Interviewer: What surface of the target does the binder cover?

Designer: In the models, it covers a patch where strands, a short helix and nearby loops meet on a thioredoxin domain-containing protein from Pentapetalae. The binder is a nanobody. All structures and binding outcomes here are computed, not measured.

Interviewer: The target sequence is: VVVKFSATWCKNCKEIASTYRDLADKHPSLVFLSVDVDEMTEFCTSFDIKATPTFYFLRSGQPMDKLVGANKVDLRRMLATIAELSARM

The starting nanobody is: QVQLQESGGGLVQAGGSLRLSCAASGYTSSIVFMGWYRQAPGKEREFVAAISRGGSALYADSVKGRFTISRDNAKNTVYLQMNSLKPEDTAVYYCAADKDFFFISAYWGQGTQVTVSS

Backbone model:
Amino acid sequence: VVVKFSATWCKNCKEIASTYRDLADKHPSLVFLSVDVDEMTEFCTSFDIKATPTFYFLRSGQPMDKLVGANKVDLRRMLATIAELSARM
Amino acid sequence: QVQLQESGGGLVQAGGSLRLSCAASGYTSSIVFMGWYRQAPGKEREFVAAISRGGSALYADSVKGRFTISRDNAKNTVYLQMNSLKPEDTAVYYCAADKDFFFISAYWGQGTQVTVSS
């Protein structure tokens, strides 16, 4: 599961949006979720979100990694790792 | 301890609707999120929807616009209204409850079968 924490006013979130959508299309076996930090505050409080975008990467309910910011290269790398682990089972 | 009891599953034709219910009992004061996962044969359990105590809902893209999650806090019950059902929605649906929406240390129900025929 990949969770993106974002806001509609966030410029960096807008810059990475197409990359996130493309990655979701390339990894149909993964579940992609989007949380709006202004509309879904209870979801954000659980994870102490301090900046947008922030990505959480989870497998079997366990946090595997966290990415803060709109780094496309890091996002692609981490998703490739998660996809490989999901394919093993 | 929290116990979850699901109901409302069954067989339905494609395009049809079902409403799932899940009632929580026991020590429910620690529950902030309730939600639904599903597992189709030969696949991993996947996230469907979650709802916070305050009523904010999160959906997987595959069900957004077709499924609606709702909650009755007085009854500690969560509902999943499933409309425009497709054969690919066929799965065992599991209710979950936890302090967070990833359901890392969640309480789980026994599951209810939903079968959508073409």

Numbering runs sequentially along each chain, with no antibody scheme. What happens on changing the binder's phenylalanine 101 to tryptophan and isoleucine 104 to arginine, both in CDR3?

Designer: Computed binding goes up, and this becomes the working design. The starting nanobody has no reliable placement on the target. Now Trp101 lies against the target's Val3, Leu33, Phe43 and Phe47 and hydrogen-bonds to the Phe43 backbone, while Arg104 rests on target Gln62. A broad ring plausibly suits that hydrophobic patch, but this design alone cannot divide the credit.

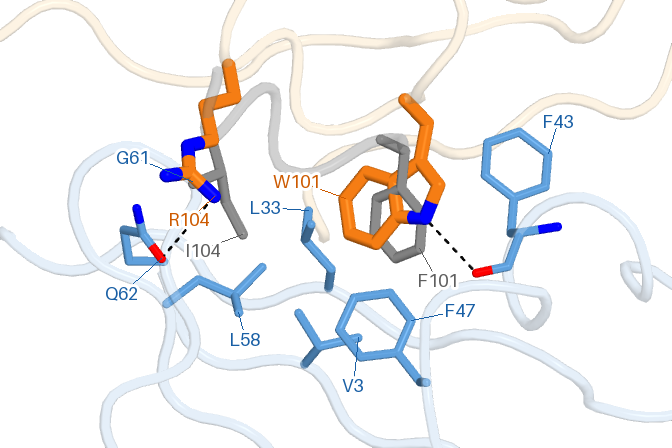
Phenylalanine 101 to tryptophan and isoleucine 104 to arginine near target Leu33, Phe43, Phe47 and Gln62, with old side chains gray, new ones orange and target residues blue. In every panel, a dashed line is a polar contact in that particular model; the text goes by what most predictions agree on, which may be fewer bonds.

Interviewer: What about leucine 58 to glutamate, in CDR2?

Designer: It is predicted to bind far worse. The binder's Leu58 nestles among target Leu33, Val35, Met40 and Phe43, and with glutamate no dependable pose emerges. Burying a charge among those oily side chains is probably costly.

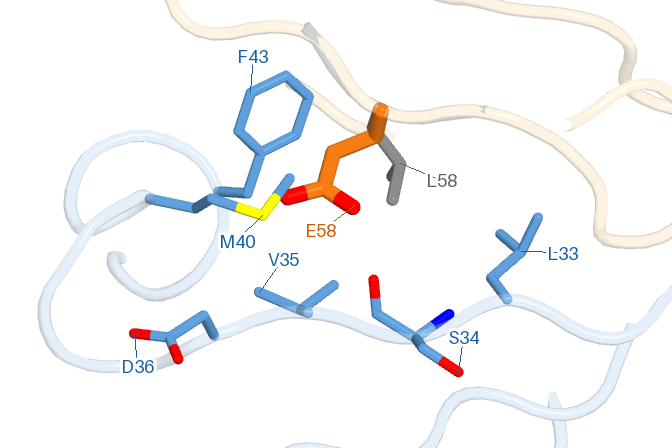
Leucine 58 to glutamate, overlaid on the earlier pose, near target Leu33, Val35, Met40 and Phe43.

Interviewer: And returning tryptophan 101 to phenylalanine?

Designer: The calculation strongly disfavors it. The binder has no convincing placement even with Arg104 present, so the earlier gain depends on tryptophan. Phenylalanine is smaller and lacks the ring NH that can bond to the target's Phe43 backbone, and either difference could matter.

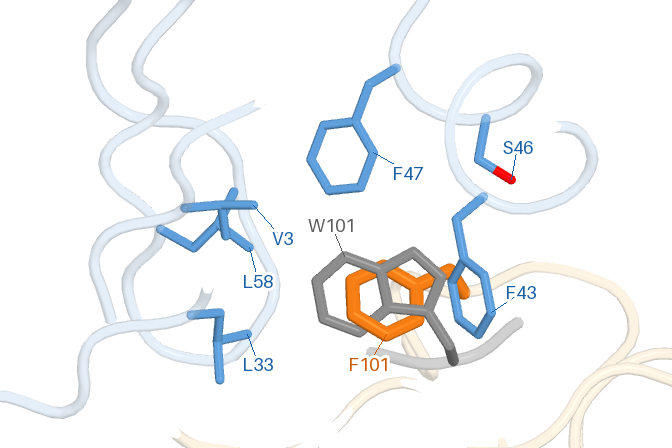
Tryptophan 101 to phenylalanine near target Val3, Leu33, Phe43 and Phe47.

Interviewer: How does serine 56 to leucine fare together with leucine 58 to histidine?

Designer: Computed binding drops sharply. Both CDR2 residues touch target Phe43 in the working design, and the variant has no settled pose. Polar histidine may suit the hydrophobic surroundings of Leu58 poorly, though either substitution could be responsible.

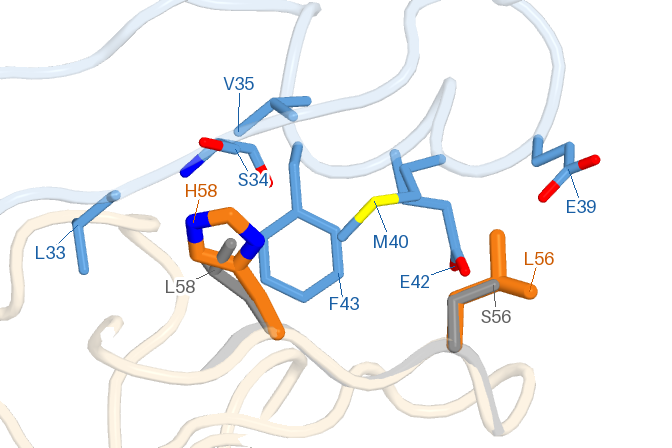
Serine 56 to leucine and leucine 58 to histidine, overlaid on the earlier pose, near target Leu33, Met40 and Phe43.

Interviewer: Suppose the only substitution is serine 56 to arginine.

Designer: That is predicted to bind worse. Arginine hydrogen-bonds to the backbone of target Glu39 and leans on Met40, but gives up serine's contact with Phe43. A long side chain may fit awkwardly here, even with a new hydrogen bond.

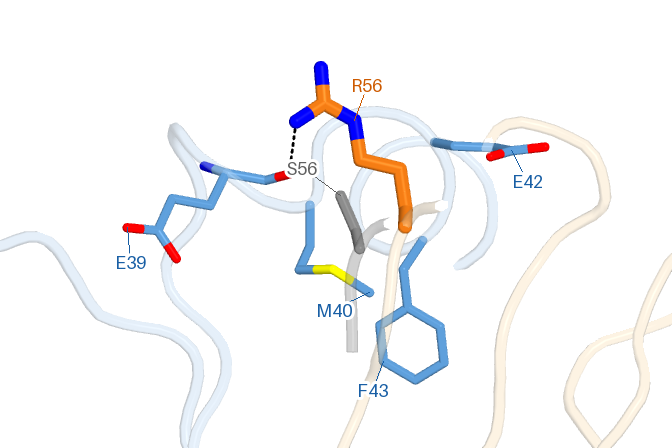
Serine 56 to arginine near target Glu39, Met40, Glu42 and Phe43.

Interviewer: What does tryptophan 101 to alanine do?

Designer: It is predicted to be very damaging, and the placement becomes uncertain. A methyl group can neither span the target's Val3, Leu33, Phe43 and Phe47 nor donate a hydrogen bond, which likely explains the loss.

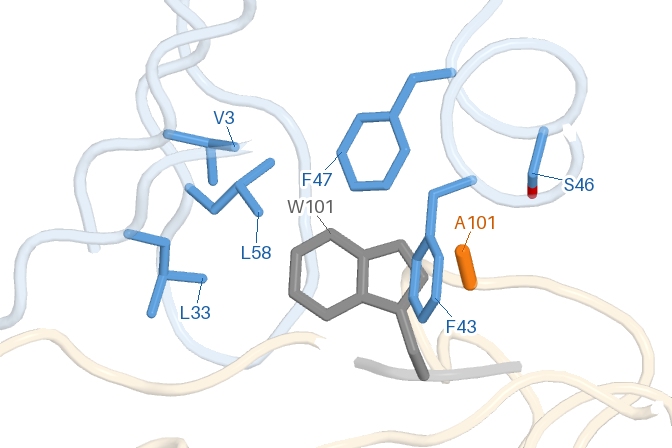
Tryptophan 101 to alanine near target Val3, Leu33, Phe43 and Phe47.

Interviewer: And glycine 54 to lysine, in CDR2?

Designer: The calculation favors it, so Lys54 joins the working design. Glycine only grazes target Glu42, whereas lysine lies against it. Opposite charges may help, although the model shows packing without a salt bridge. The gain comes despite binder Ser52 losing its packing with Glu42, and Ser56 with Phe43.

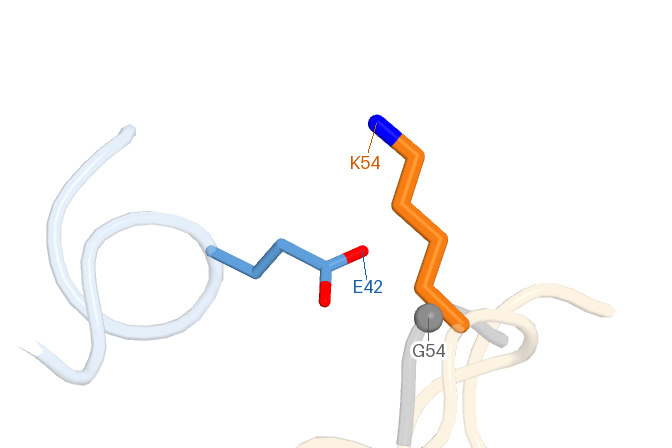
Glycine 54 to lysine beside target Glu42.

Interviewer: What comes of leucine 58 to valine?

Designer: Computed binding falls a long way. Valine still touches target Leu33 and Phe43 but no longer reaches Val35 or Met40. Binder Ser52 and Ser56 pick up contacts, while binder Asp61 loses those with target Leu33 and Ser34, and Phe102 leaves target Ser46. Being hydrophobic is apparently not enough without leucine's reach.

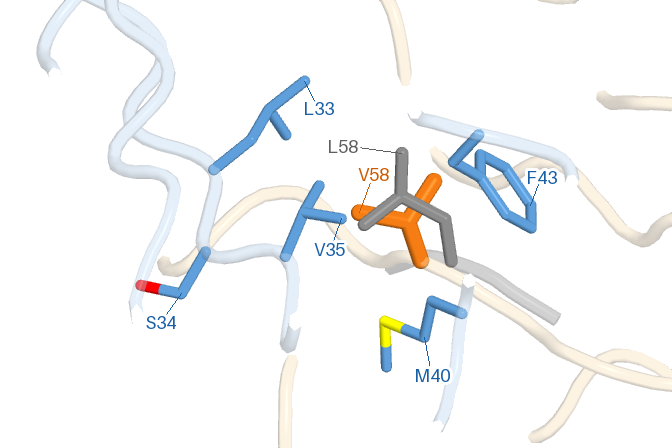
Leucine 58 to valine near target Leu33, Val35, Met40 and Phe43.

Interviewer: With Lys54 in place, what about tryptophan 101 to phenylalanine?

Designer: Again, it is predicted to bind much worse. No trustworthy pose remains, so the lysine does not appear to compensate for tryptophan's packing and its hydrogen bond to target Phe43.

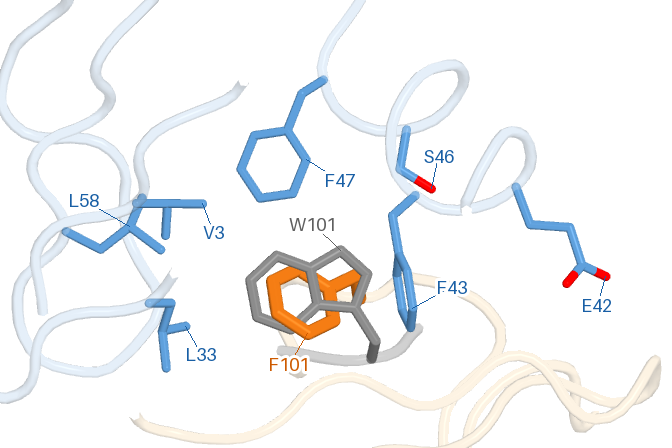
Tryptophan 101 to phenylalanine near target Leu33, Glu42, Phe43 and Phe47.

Interviewer: How about phenylalanine 102 to leucine, in CDR3?

Designer: This is predicted to be advantageous, and it is carried forward. Phe102 contacts target Ser46, Phe47 and Gly61, while leucine keeps only Phe47. Elsewhere, Trp101 loses touch with target Val3, and binder Asp61 gains a hydrogen bond to the target's Ser34 backbone. The smaller side chain may let the binder settle differently, but the contacts do not clearly explain the gain.

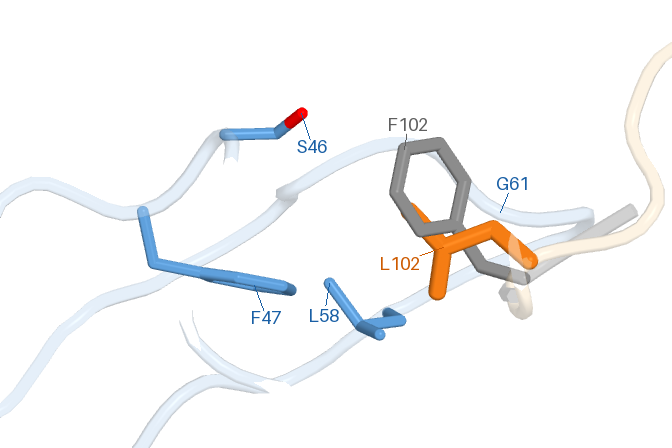
Phenylalanine 102 to leucine near target Ser46, Phe47 and Gly61.

Interviewer: And tyrosine 59 to alanine, in CDR2?

Designer: Computed binding rises, and Ala59 enters the working design. Both tyrosine and alanine merely brush target Leu33, and a salt bridge between binder Glu44 and target Arg59 disappears. The contacts leave this result unexplained.

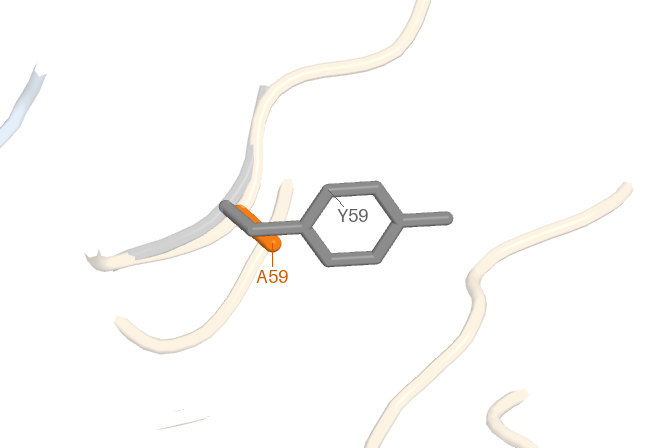
Tyrosine 59 to alanine, with no target residue close enough to be drawn.

Interviewer: What if leucine 58 to phenylalanine is combined with tryptophan 101 to tyrosine?

Designer: The pair is heavily disfavored by the calculation and yields no reliable pose. In the working design, binder Leu58 now meets target Val35, Met40 and Phe43, and Trp101 meets Leu33, Phe43 and Phe47. Phenylalanine may crowd the first site, and tyrosine puts its hydrogen-bond donor in a different place from tryptophan's, but their effects cannot be separated.

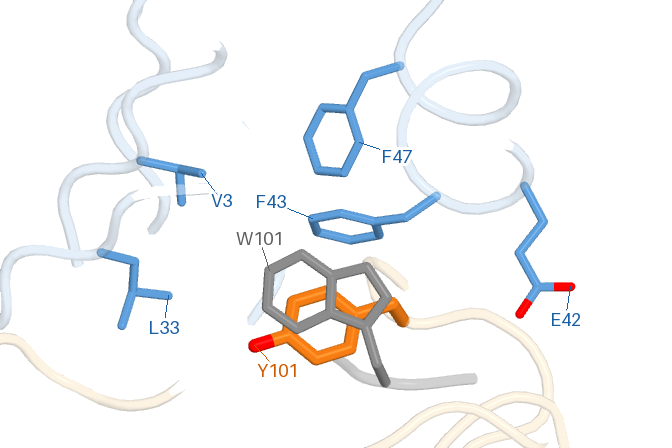
Tryptophan 101 to tyrosine, one of the paired substitutions, near target Leu33, Phe43 and Phe47.

Interviewer: And lysine 54 to glycine with leucine 58 to glutamate?

Designer: That design is predicted to bind far worse, with no credible placement. It removes the lysine lying on target Glu42 and puts a charge where leucine meets Val35, Met40 and Phe43. Glutamate alone is enough to unsettle the earlier design, so it is the likelier main cause.

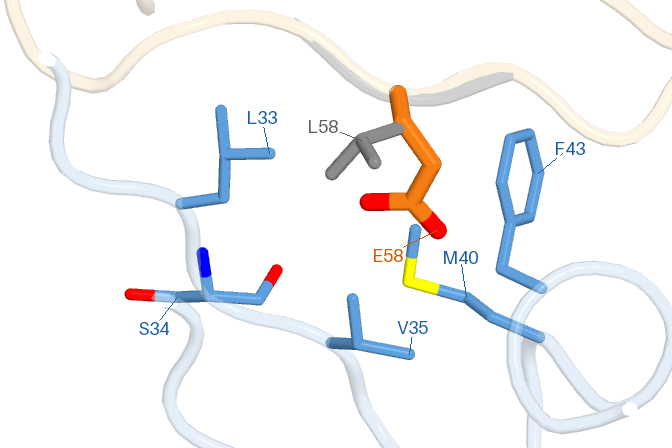
Leucine 58 to glutamate, one of the paired substitutions, overlaid on the earlier pose near target Val35, Met40 and Phe43.

Interviewer: What happens with leucine 58 to tyrosine plus tryptophan 101 to isoleucine?

Designer: Computed binding goes down steeply, and the pose is again unresolved. Tyrosine brings bulk and a hydroxyl toward target Val35 and Met40, while isoleucine offers target Phe43 neither a ring nor a side-chain hydrogen bond. Either could account for the drop.

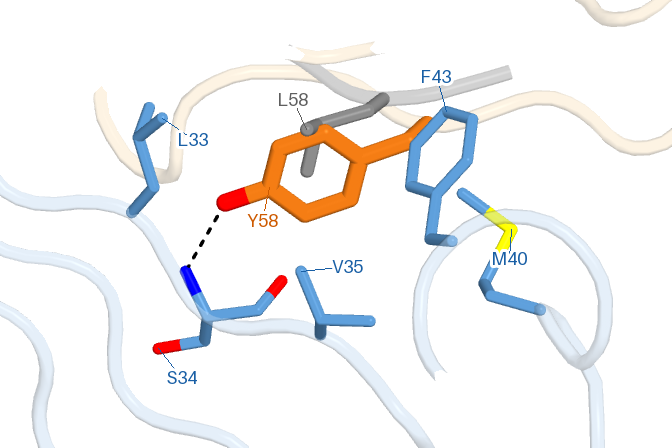
Leucine 58 to tyrosine, one of the paired substitutions, near target Val35, Met40 and Phe43.

Interviewer: And tryptophan 101 to threonine by itself?

Designer: The prediction is that it is severely damaging. A pose survives, but threonine only skims target Ser46, and binder Leu102 leaves target Phe47 and Gly61. Binder Phe103 now meets target Val3 and Leu33, and Ser52 meets Glu42, which suggests a rearrangement that cannot make up for the missing tryptophan.

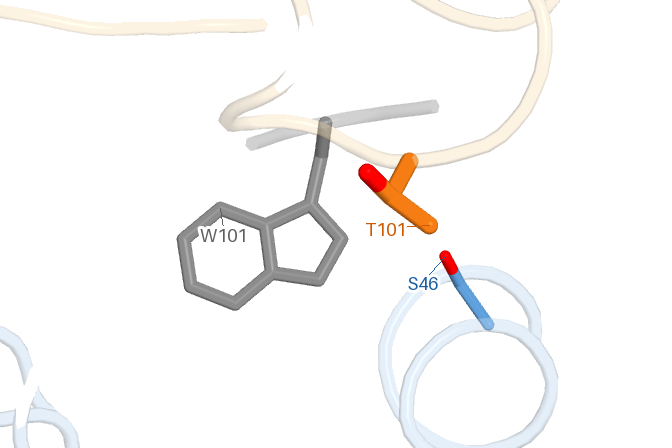
Tryptophan 101 to threonine near target Ser46, with the old binder overlaid on the new pose.

Interviewer: What does leucine 102 to arginine do?

Designer: It is predicted to be tolerated, with binding about unchanged, so leucine stays. In the working design, Leu102 touches target Phe47 and Gly61. Arginine keeps both, reaches the target's own Leu58 and hydrogen-bonds to the Gly61 backbone. Its hydrocarbon stem may stand in for leucine, but the extra contacts bring no computed advantage.

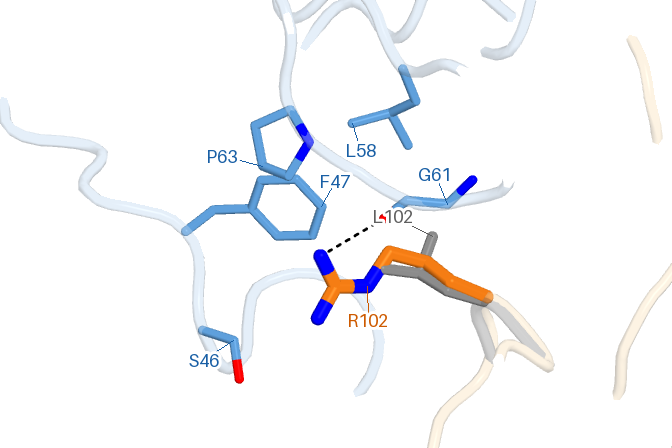
Leucine 102 to arginine near target Phe47, Leu58 and Gly61.

Interviewer: And alanine 57 to aspartate, in CDR2?

Designer: Computed binding holds about level, and alanine is retained. Either residue sits at the fringe of target Met40 and Phe43, and binder Lys64 gains a hydrogen bond to the target's Ser34 backbone. Position 57 probably accepts a charge because it is so little engaged with the target.

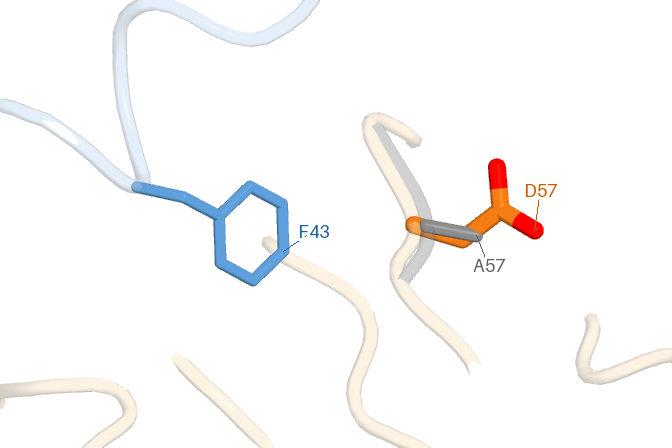
Alanine 57 to aspartate near target Phe43.

Interviewer: Which design comes out best overall?

Designer: The one carrying Lys54, Ala59, Trp101, Leu102 and Arg104. It is predicted to bind far better than the start, with a confidently modelled interface.

Its sequence is: QVQLQESGGGLVQAGGSLRLSCAASGYTSSIVFMGWYRQAPGKEREFVAAISRKGSALAADSVKGRFTISRDNAKNTVYLQMNSLKPEDTAVYYCAADKDWLFRSAYWGQGTQVTVSS

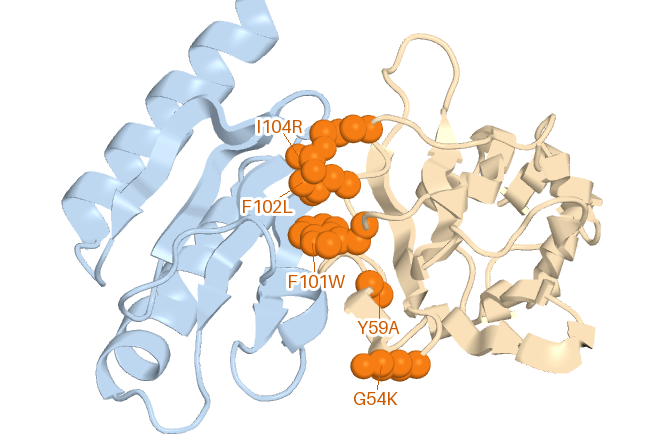
The whole final complex, with the target pale blue, the binder pale orange and side chains that differ from the start as orange spheres.

Interviewer: So what does this target want from a binder?

Designer: The predictions favor hydrophobic side chains of particular shapes around target Phe43. Binder position 101 wants tryptophan, covering target Leu33, Phe43 and Phe47 and bonding to the Phe43 backbone. Binder position 58 wants leucine, reaching target Val35, Met40 and Phe43.

Around that core, the calculation prefers lysine to glycine at 54, beside target Glu42, and alanine to tyrosine at 59. At 102, leucine is favored over phenylalanine, and arginine does about as well. Arg104 hydrogen-bonds to the target's Gly61 backbone, though its own contribution is never isolated.

Unchanged binder residues complete the modelled interface. Phe33 lies on target Glu42 and Phe43, and Ser52 hydrogen-bonds to Glu42. From the framework, Glu46 meets target Val31, Phe47 meets target Leu33, and Asp61 hydrogen-bonds to target Phe32 and Ser34.

The predictions argue against smaller side chains at 101, even aromatic ones, against shortening Leu58 or making it acidic, and against arginine at 56. Rings at 58 are also disfavored, though they appear only alongside other substitutions.